Side-chain changes in a minibinder against a TsaA-like protein

The target was a TsaA-like domain-containing protein from Archaeoglobaceae.

Target sequence: MILKPIGVIRSKYKSRREAPRQGRTSEEVSVIEVYEEFAEGLEGIERFEKIIVLYWMHESRRDVIRAKPPGGNERGVFSTRSPERPNPIGFSVCKLLKVEGRKIYVKWLDAIDGTPLIDIKPFIEEIDC

Starting binder sequence: SAKYRAMSAGELFAEMDRLNDALLAVPLDDTDRRWDIVQEQFKIAEILIDDPEQRAELKRRMREHFGDPAEMDEDQQDVWDFVS

Folding the sequences together gives this model.
Amino acid sequence: MILKPIGVIRSKYKSRREAPRQGRTSEEVSVIEVYEEFAEGLEGIERFEKIIVLYWMHESRRDVIRAKPPGGNERGVFSTRSPERPNPIGFSVCKLLKVEGRKIYVKWLDAIDGTPLIDIKPFIEEIDC
Amino acid sequence: SAKYRAMSAGELFAEMDRLNDALLAVPLDDTDRRWDIVQEQFKIAEILIDDPEQRAELKRRMREHFGDPAEMDEDQQDVWDFVS
Repeated sequence: MILKPIGVIRSKYKSRREAPRQGRTSEEVSVIEVYEEFAEGLEGIERFEKIIVLYWMHESRRDVIRAKPPGGNERGVFSTRSPERPNPIGFSVCKLLKVEGRKIYVKWLDAIDGTPLIDIKPFIEEIDC
Repeated sequence: SAKYRAMSAGELFAEMDRLNDALLAVPLDDTDRRWDIVQEQFKIAEILIDDPEQRAELKRRMREHFGDPAEMDEDQQDVWDFVS
């Protein structure tokens, strides 16, 4: 199985240390730019107030199956949100500010600058809450 | 940003002009400082772009500062596309 990045995230955060631990506390705007070959897939997303952004935390270790969250005990990685895991997929529910061409402007995205985009889904409150 | 929400439209346009000038003065490779400026521009633009007349005025001022959109750098284009 091979994932194809569909775009790139631009943000203020240059490393994981700079990113907020929870995206919802940030008022910073991130720009998601979708590659031209996928741009038609954005049609209609502006109707949504929130979107789910899936991204690849490409700097993470992938040979880890246990993690120790801050202030907690070591446990299985799937019971944590550690970026270091077999498939380091980032998941953020983001406030959609604007869509213009291939660019999507969001708040609450905690991805570092240059992060590859995997996928975008609408946030549907009746399903996702 | 409480400070921008307290400003008049005229004050916001003046602040955007100042930020446009500041962005031109920062070297392209100083991405941290450039993004700090762009973040302030997004905060101001968020307040102004819902009104079509204010949106058009922002676009006119950006063209005065930077020229046609094809001549803008990536940071300027990110803001331009946000206000478009």

All structures and outcomes here came from computational prediction, not from laboratory measurement.

Predicted binding by the first mutant, D81W, trailed that of the parent sequence. In the binder's fifth helix, D81 had rested against target E100 and K103, forming a salt bridge with the lysine. Tryptophan removed the charge and added bulk, either of which may explain why the mutant could not be placed reliably on the target.

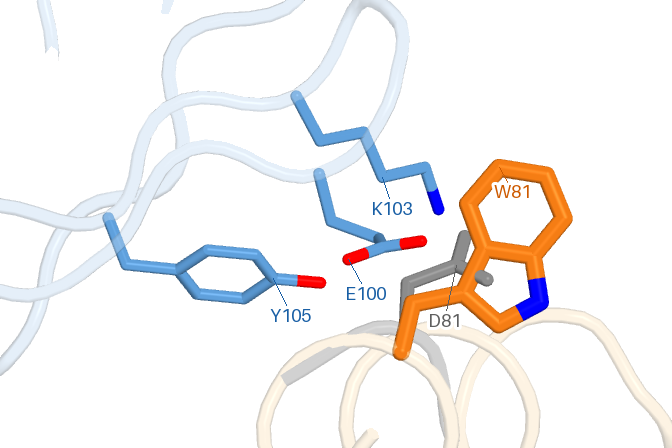
Binder change D81W beside target E100, K103 and Y105, with the old side chain gray, the new one orange and target residues blue. Each close-up shows one of several predicted models, with close polar atoms joined by dashes; some don't hold up in repeat predictions, and the text doesn't count them.

In the T31E+E46K+F82Y mutant, the modelled interaction was greatly weakened. Binder T31 had only grazed target K14, but E46 had paired with target K107, and F82 had lain against target L97, K98 and Y105. No convincing complex emerged. A lysine facing K107 would plausibly be repelled, though that change was not tested alone.

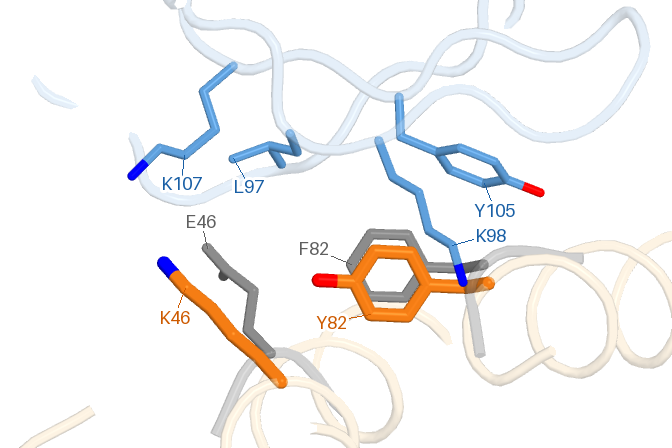
Binder changes F82Y and E46K with target L97, K98, Y105 and K107.

With F82Y alone, affinity was expected to decrease. Besides its packing, this fifth-helix phenylalanine had made a backbone hydrogen bond to target K98. Tyrosine left the binding mode uncertain, perhaps because its hydroxyl suited the largely nonpolar contact poorly. The loss was smaller than in the triple mutant, suggesting that T31E, E46K or both had added harm.

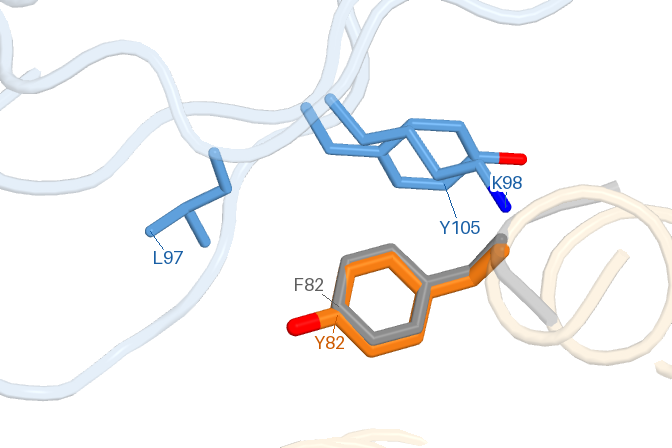
Binder change F82Y with target L97, K98 and Y105.

Given D36G+D78E, the binder was predicted to bind far worse. D36, in its third helix, had formed a salt bridge with target K12, while D78, in the fifth, had bridged target R10 and K103. Glycine may have loosened the helix as well as removing a charge, and glutamate may have been too long, but there was no dependable structure to check.

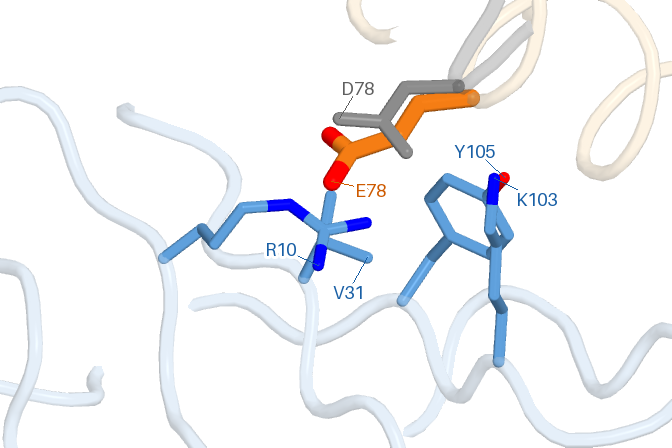
Binder change D78E, laid onto the parent's pose, with target R10, V31, K103 and Y105.

According to the prediction, E74D+D78L likely had little effect on binding, and the parent sequence was kept. Leucine gave up both salt bridges of D78 but packed against target V31 and K103 and retained the backbone hydrogen bond to target Y105. The shorter D74 lost hold of target R10, which paired with binder D75 instead. That substitute partner and the leucine packing may have offset the losses.

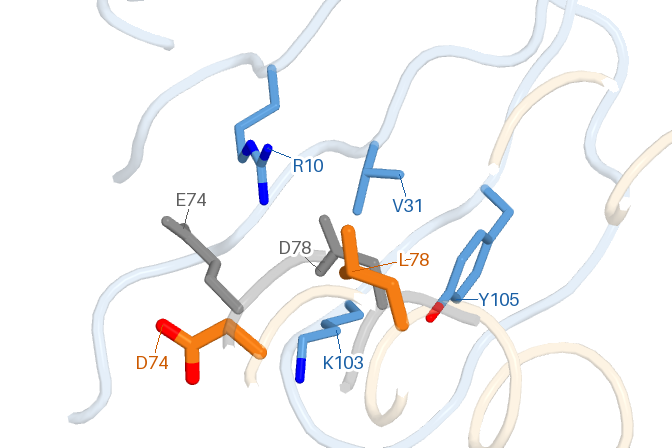
Binder changes D78L and E74D with target R10, V31, K103 and Y105.

Computed against the parent sequence, Q39K was strongly negative for binding. From the third helix, the glutamine had packed against target E28 and V29 and hydrogen-bonded to the V29 backbone. Lysine gave no credible complex despite the nearby acid, so the neutral amide's fit probably mattered more than a possible charge pair.

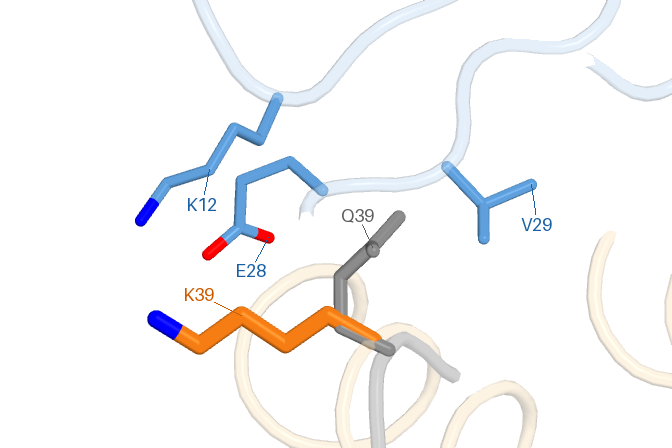
Binder change Q39K with target K12, E28 and V29.

Predicted binding by T31S+E74Q surpassed that of the parent sequence. Binder E74 had formed a salt bridge with target R10 but also sat near the acidic target E33. Glutamine stayed against R10 without that repulsion, which may have been worth more than the bridge. Serine at 31 still only brushed target K14, and binder W35 gained contact with target K12. The two changes, never separated, were carried forward as the new parent sequence.

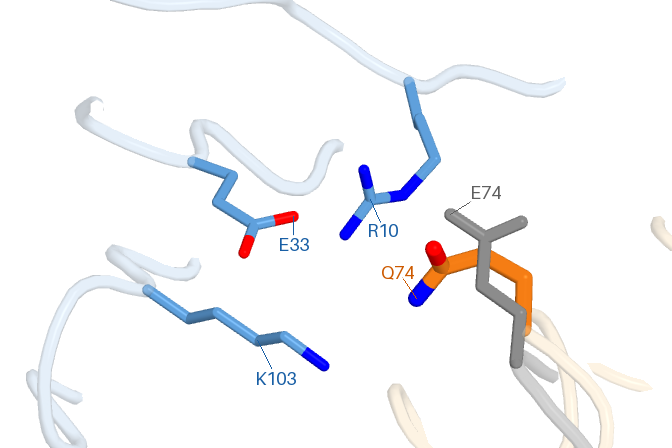
Binder change E74Q with target R10, E33 and K103.

In the Q39N+D50E+Q74S mutant, the computed interaction was much weaker. Asparagine kept the hydrogen bond to the target V29 backbone but lost the packing against that residue. Serine no longer reached target R10, and binder D78 slipped off target V31. Loop position 50 had no lasting target contact either way, so the two shortened side chains seemed the likelier causes.

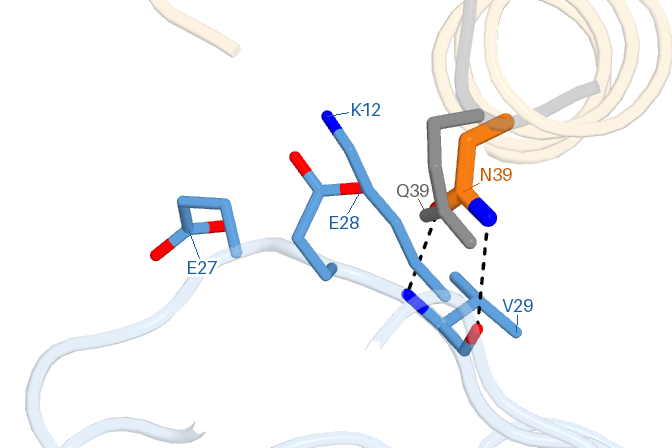
Binder change Q39N with target K12, E27, E28 and V29.

With Q74Y, affinity was expected to fall sharply. The glutamine had lain against target R10, and a rigid aromatic ring may have been too large for that charged corner. The mutant's placement was too uncertain to confirm this.

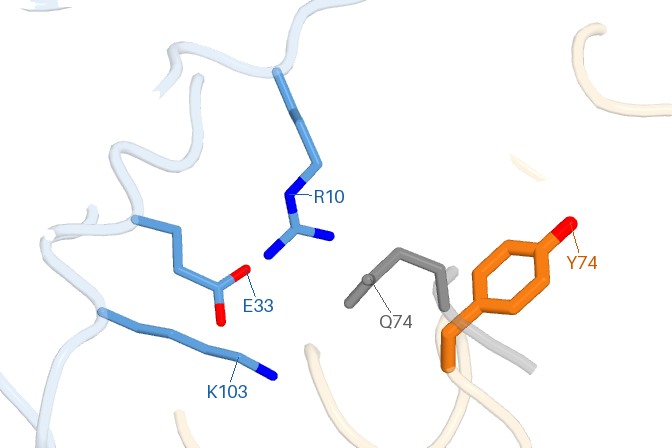
Binder change Q74Y with target R10, E33 and K103.

Given F42W, the binder was predicted to hold the target far less well. F42 had extended from the third helix onto target V29 and Y105, both in strands. Tryptophan produced no settled arrangement, suggesting that this patch had room for a phenyl ring but not an indole.

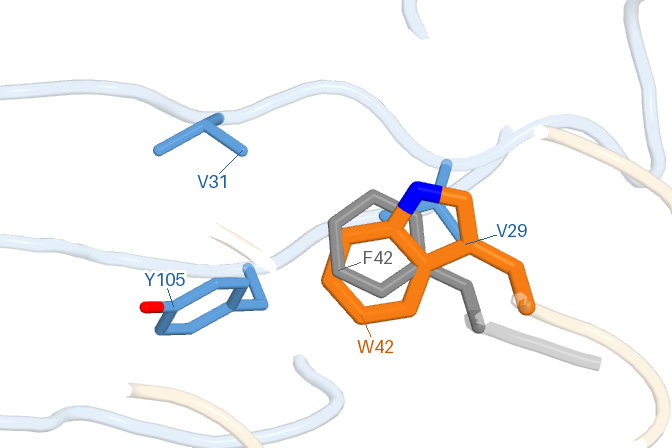
Binder change F42W with target V29, V31 and Y105.

By the model's account, D36W likely diminished binding. The salt bridge to target K12 disappeared, and the new ring found no stable contact in return, which probably explained the decline. Neighbouring binder W35 also traded its contact with target R10 for one with target E28.

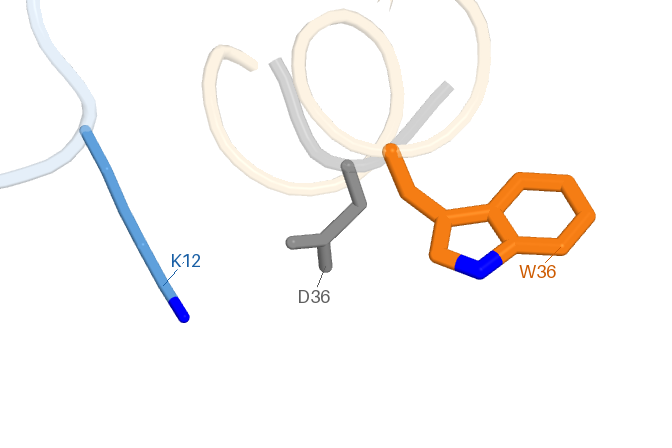
Binder change D36W with target K12.

For D36E+Q39W+D81Y, the computed outcome was heavily unfavorable to binding. The changes lengthened the acid facing target K12, removed the amide bonded to target V29 and took away a charge paired with target K103. No trustworthy complex remained, and the loss could not be divided among them.

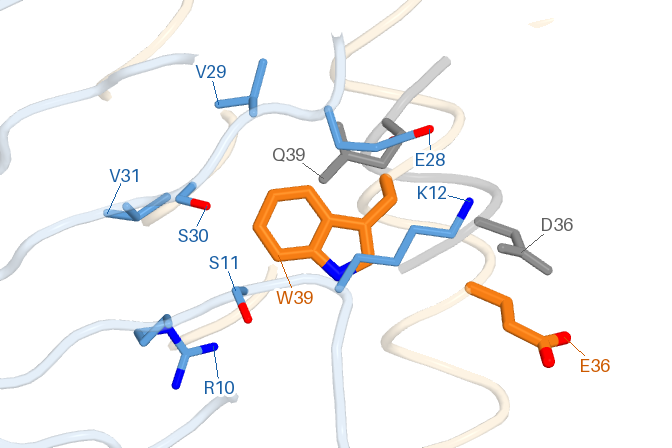
Binder changes Q39W and D36E with target residues including K12, E28 and V29.

Predicted binding by W35Y+V83D fell far behind that of the parent sequence. Binder W35 had spread across target R10, S11 and K12, whereas V83 had scarcely met target K98. Tyrosine may have fitted that stretch poorly, or aspartate may have destabilized the end of the fifth helix. Without a reliable structure, both explanations stayed open.

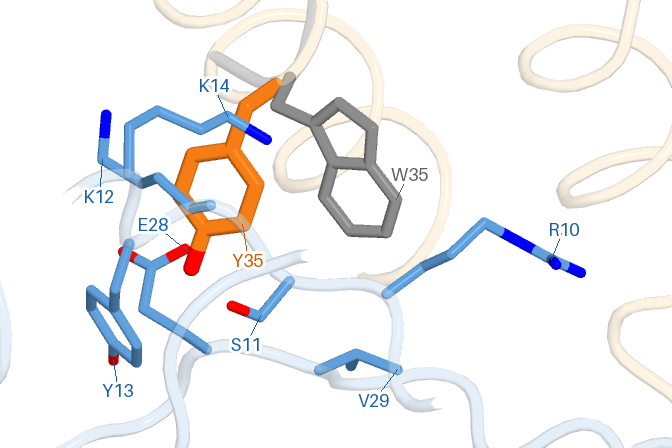
Binder change W35Y, laid onto the parent's pose, with target residues including R10, S11 and K12.

In the D78Y+D81N mutant, the modelled interaction was severely weakened. Both aspartates had paired with target K103, and D78 also with target R10. The mutant found no well-defined position. Since leucine had been tolerated at 78 alongside E74D, tyrosine's bulk or the further loss of charge at 81 seemed likelier causes than neutralizing 78 alone.

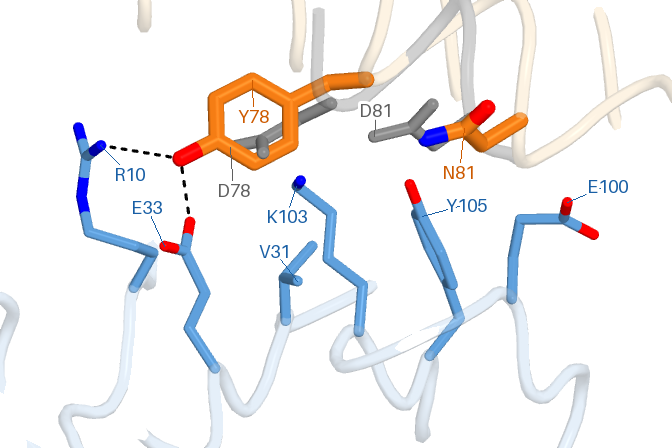
Binder changes D78Y and D81N with target residues including R10, V31, E100 and K103.

With S84L, affinity was expected to increase. In the parent sequence, the binder's last residue had only skimmed target K98 and E100. Leucine settled against E100, presumably using the nonpolar part of that side chain, and binder Q39 picked up contact with target K12. S84L joined the parent sequence.

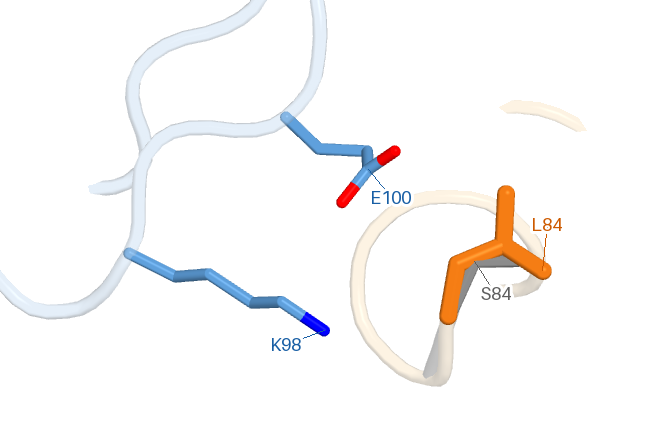
Binder change S84L with target K98 and E100.

Given D32G+W35M+D51N, the binder was predicted to bind about as well as before, and the changes were not kept. Methionine held on to target S11 and K12 but lacked tryptophan's reach to R10 and K14. Glycine removed an acid near target E18, possibly compensating, while loop position 51 made no consistent contact.

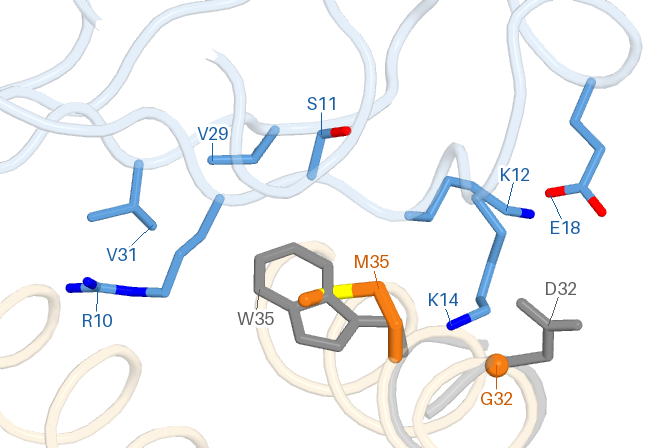
Binder changes W35M and D32G with target residues including S11, K12, K14 and E18.

The prediction indicated that L24N+W35M+E71G likely enhanced binding. Methionine again lay against target S11 and K12. This time binder S31 gained a hydrogen bond to target K14, and binder D32 no longer sat near target E18, either of which could have helped. Positions 24, in the second helix, and 71, in a loop, had no persistent target contact, so their roles were unexplained. All three changes entered the parent sequence.

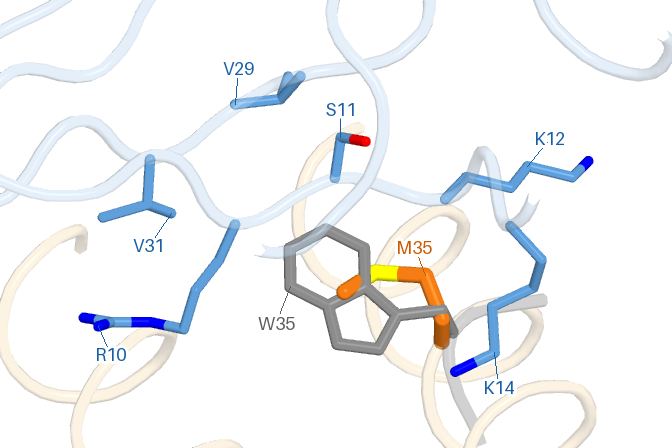
Binder change W35M with target residues including R10, S11, K12 and K14.

Computed against that parent sequence, F13L+D32G+Q77K was negative for binding. Binder Q77 had lightly touched target K103 and Y105, and lysine put a positive charge beside K103. Glycine gave up the packing of D32 against target K14, and the hydrogen bond from binder S31 vanished too. Either site could have contributed, while position 13 remained outside the interface.

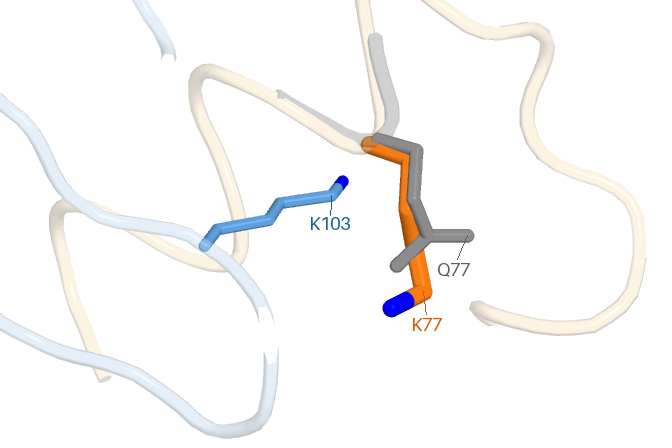
Binder change Q77K with target K103.

The best design was therefore L24N+T31S+W35M+E71G+E74Q+S84L, which had a confidently modelled interface and was predicted to bind far better than the starting binder.

Final binder sequence: SAKYRAMSAGELFAEMDRLNDALNAVPLDDSDRRMDIVQEQFKIAEILIDDPEQRAELKRRMREHFGDPAGMDQDQQDVWDFVL

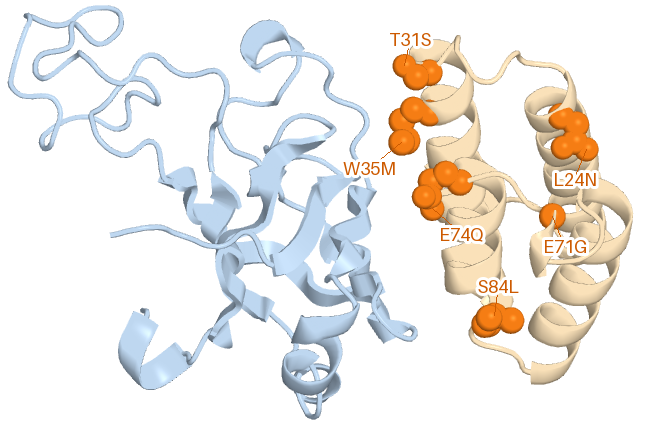
The final complex, with the target pale blue, the binder pale orange and side chains that differ from the start as orange spheres.

Overall, the predictions favored a binder whose third and fifth helices met this basic surface with acids: D36 for target K12, E46 for target K107, D81 for target K103, and D78 for target R10 and K103, although leucine was tolerated at 78 together with E74D. They favored phenylalanine at 42 and 82 around target Y105, glutamine at 39 to bond to the target V29 backbone, and leucine at 84 against target E100. Neutral Q74 against target R10, flexible M35 along target S11 and K12, and S31 bonded to target K14 were also preferred, though only as parts of combined changes.

The predictions argued against larger aromatics at binder positions 42 and 82, bulky rings at 36, 74 and 81, and replacing Q39. Less directly, because the evidence came from combined changes, they also argued against lysine at 46 or 77, beside the target's own lysines.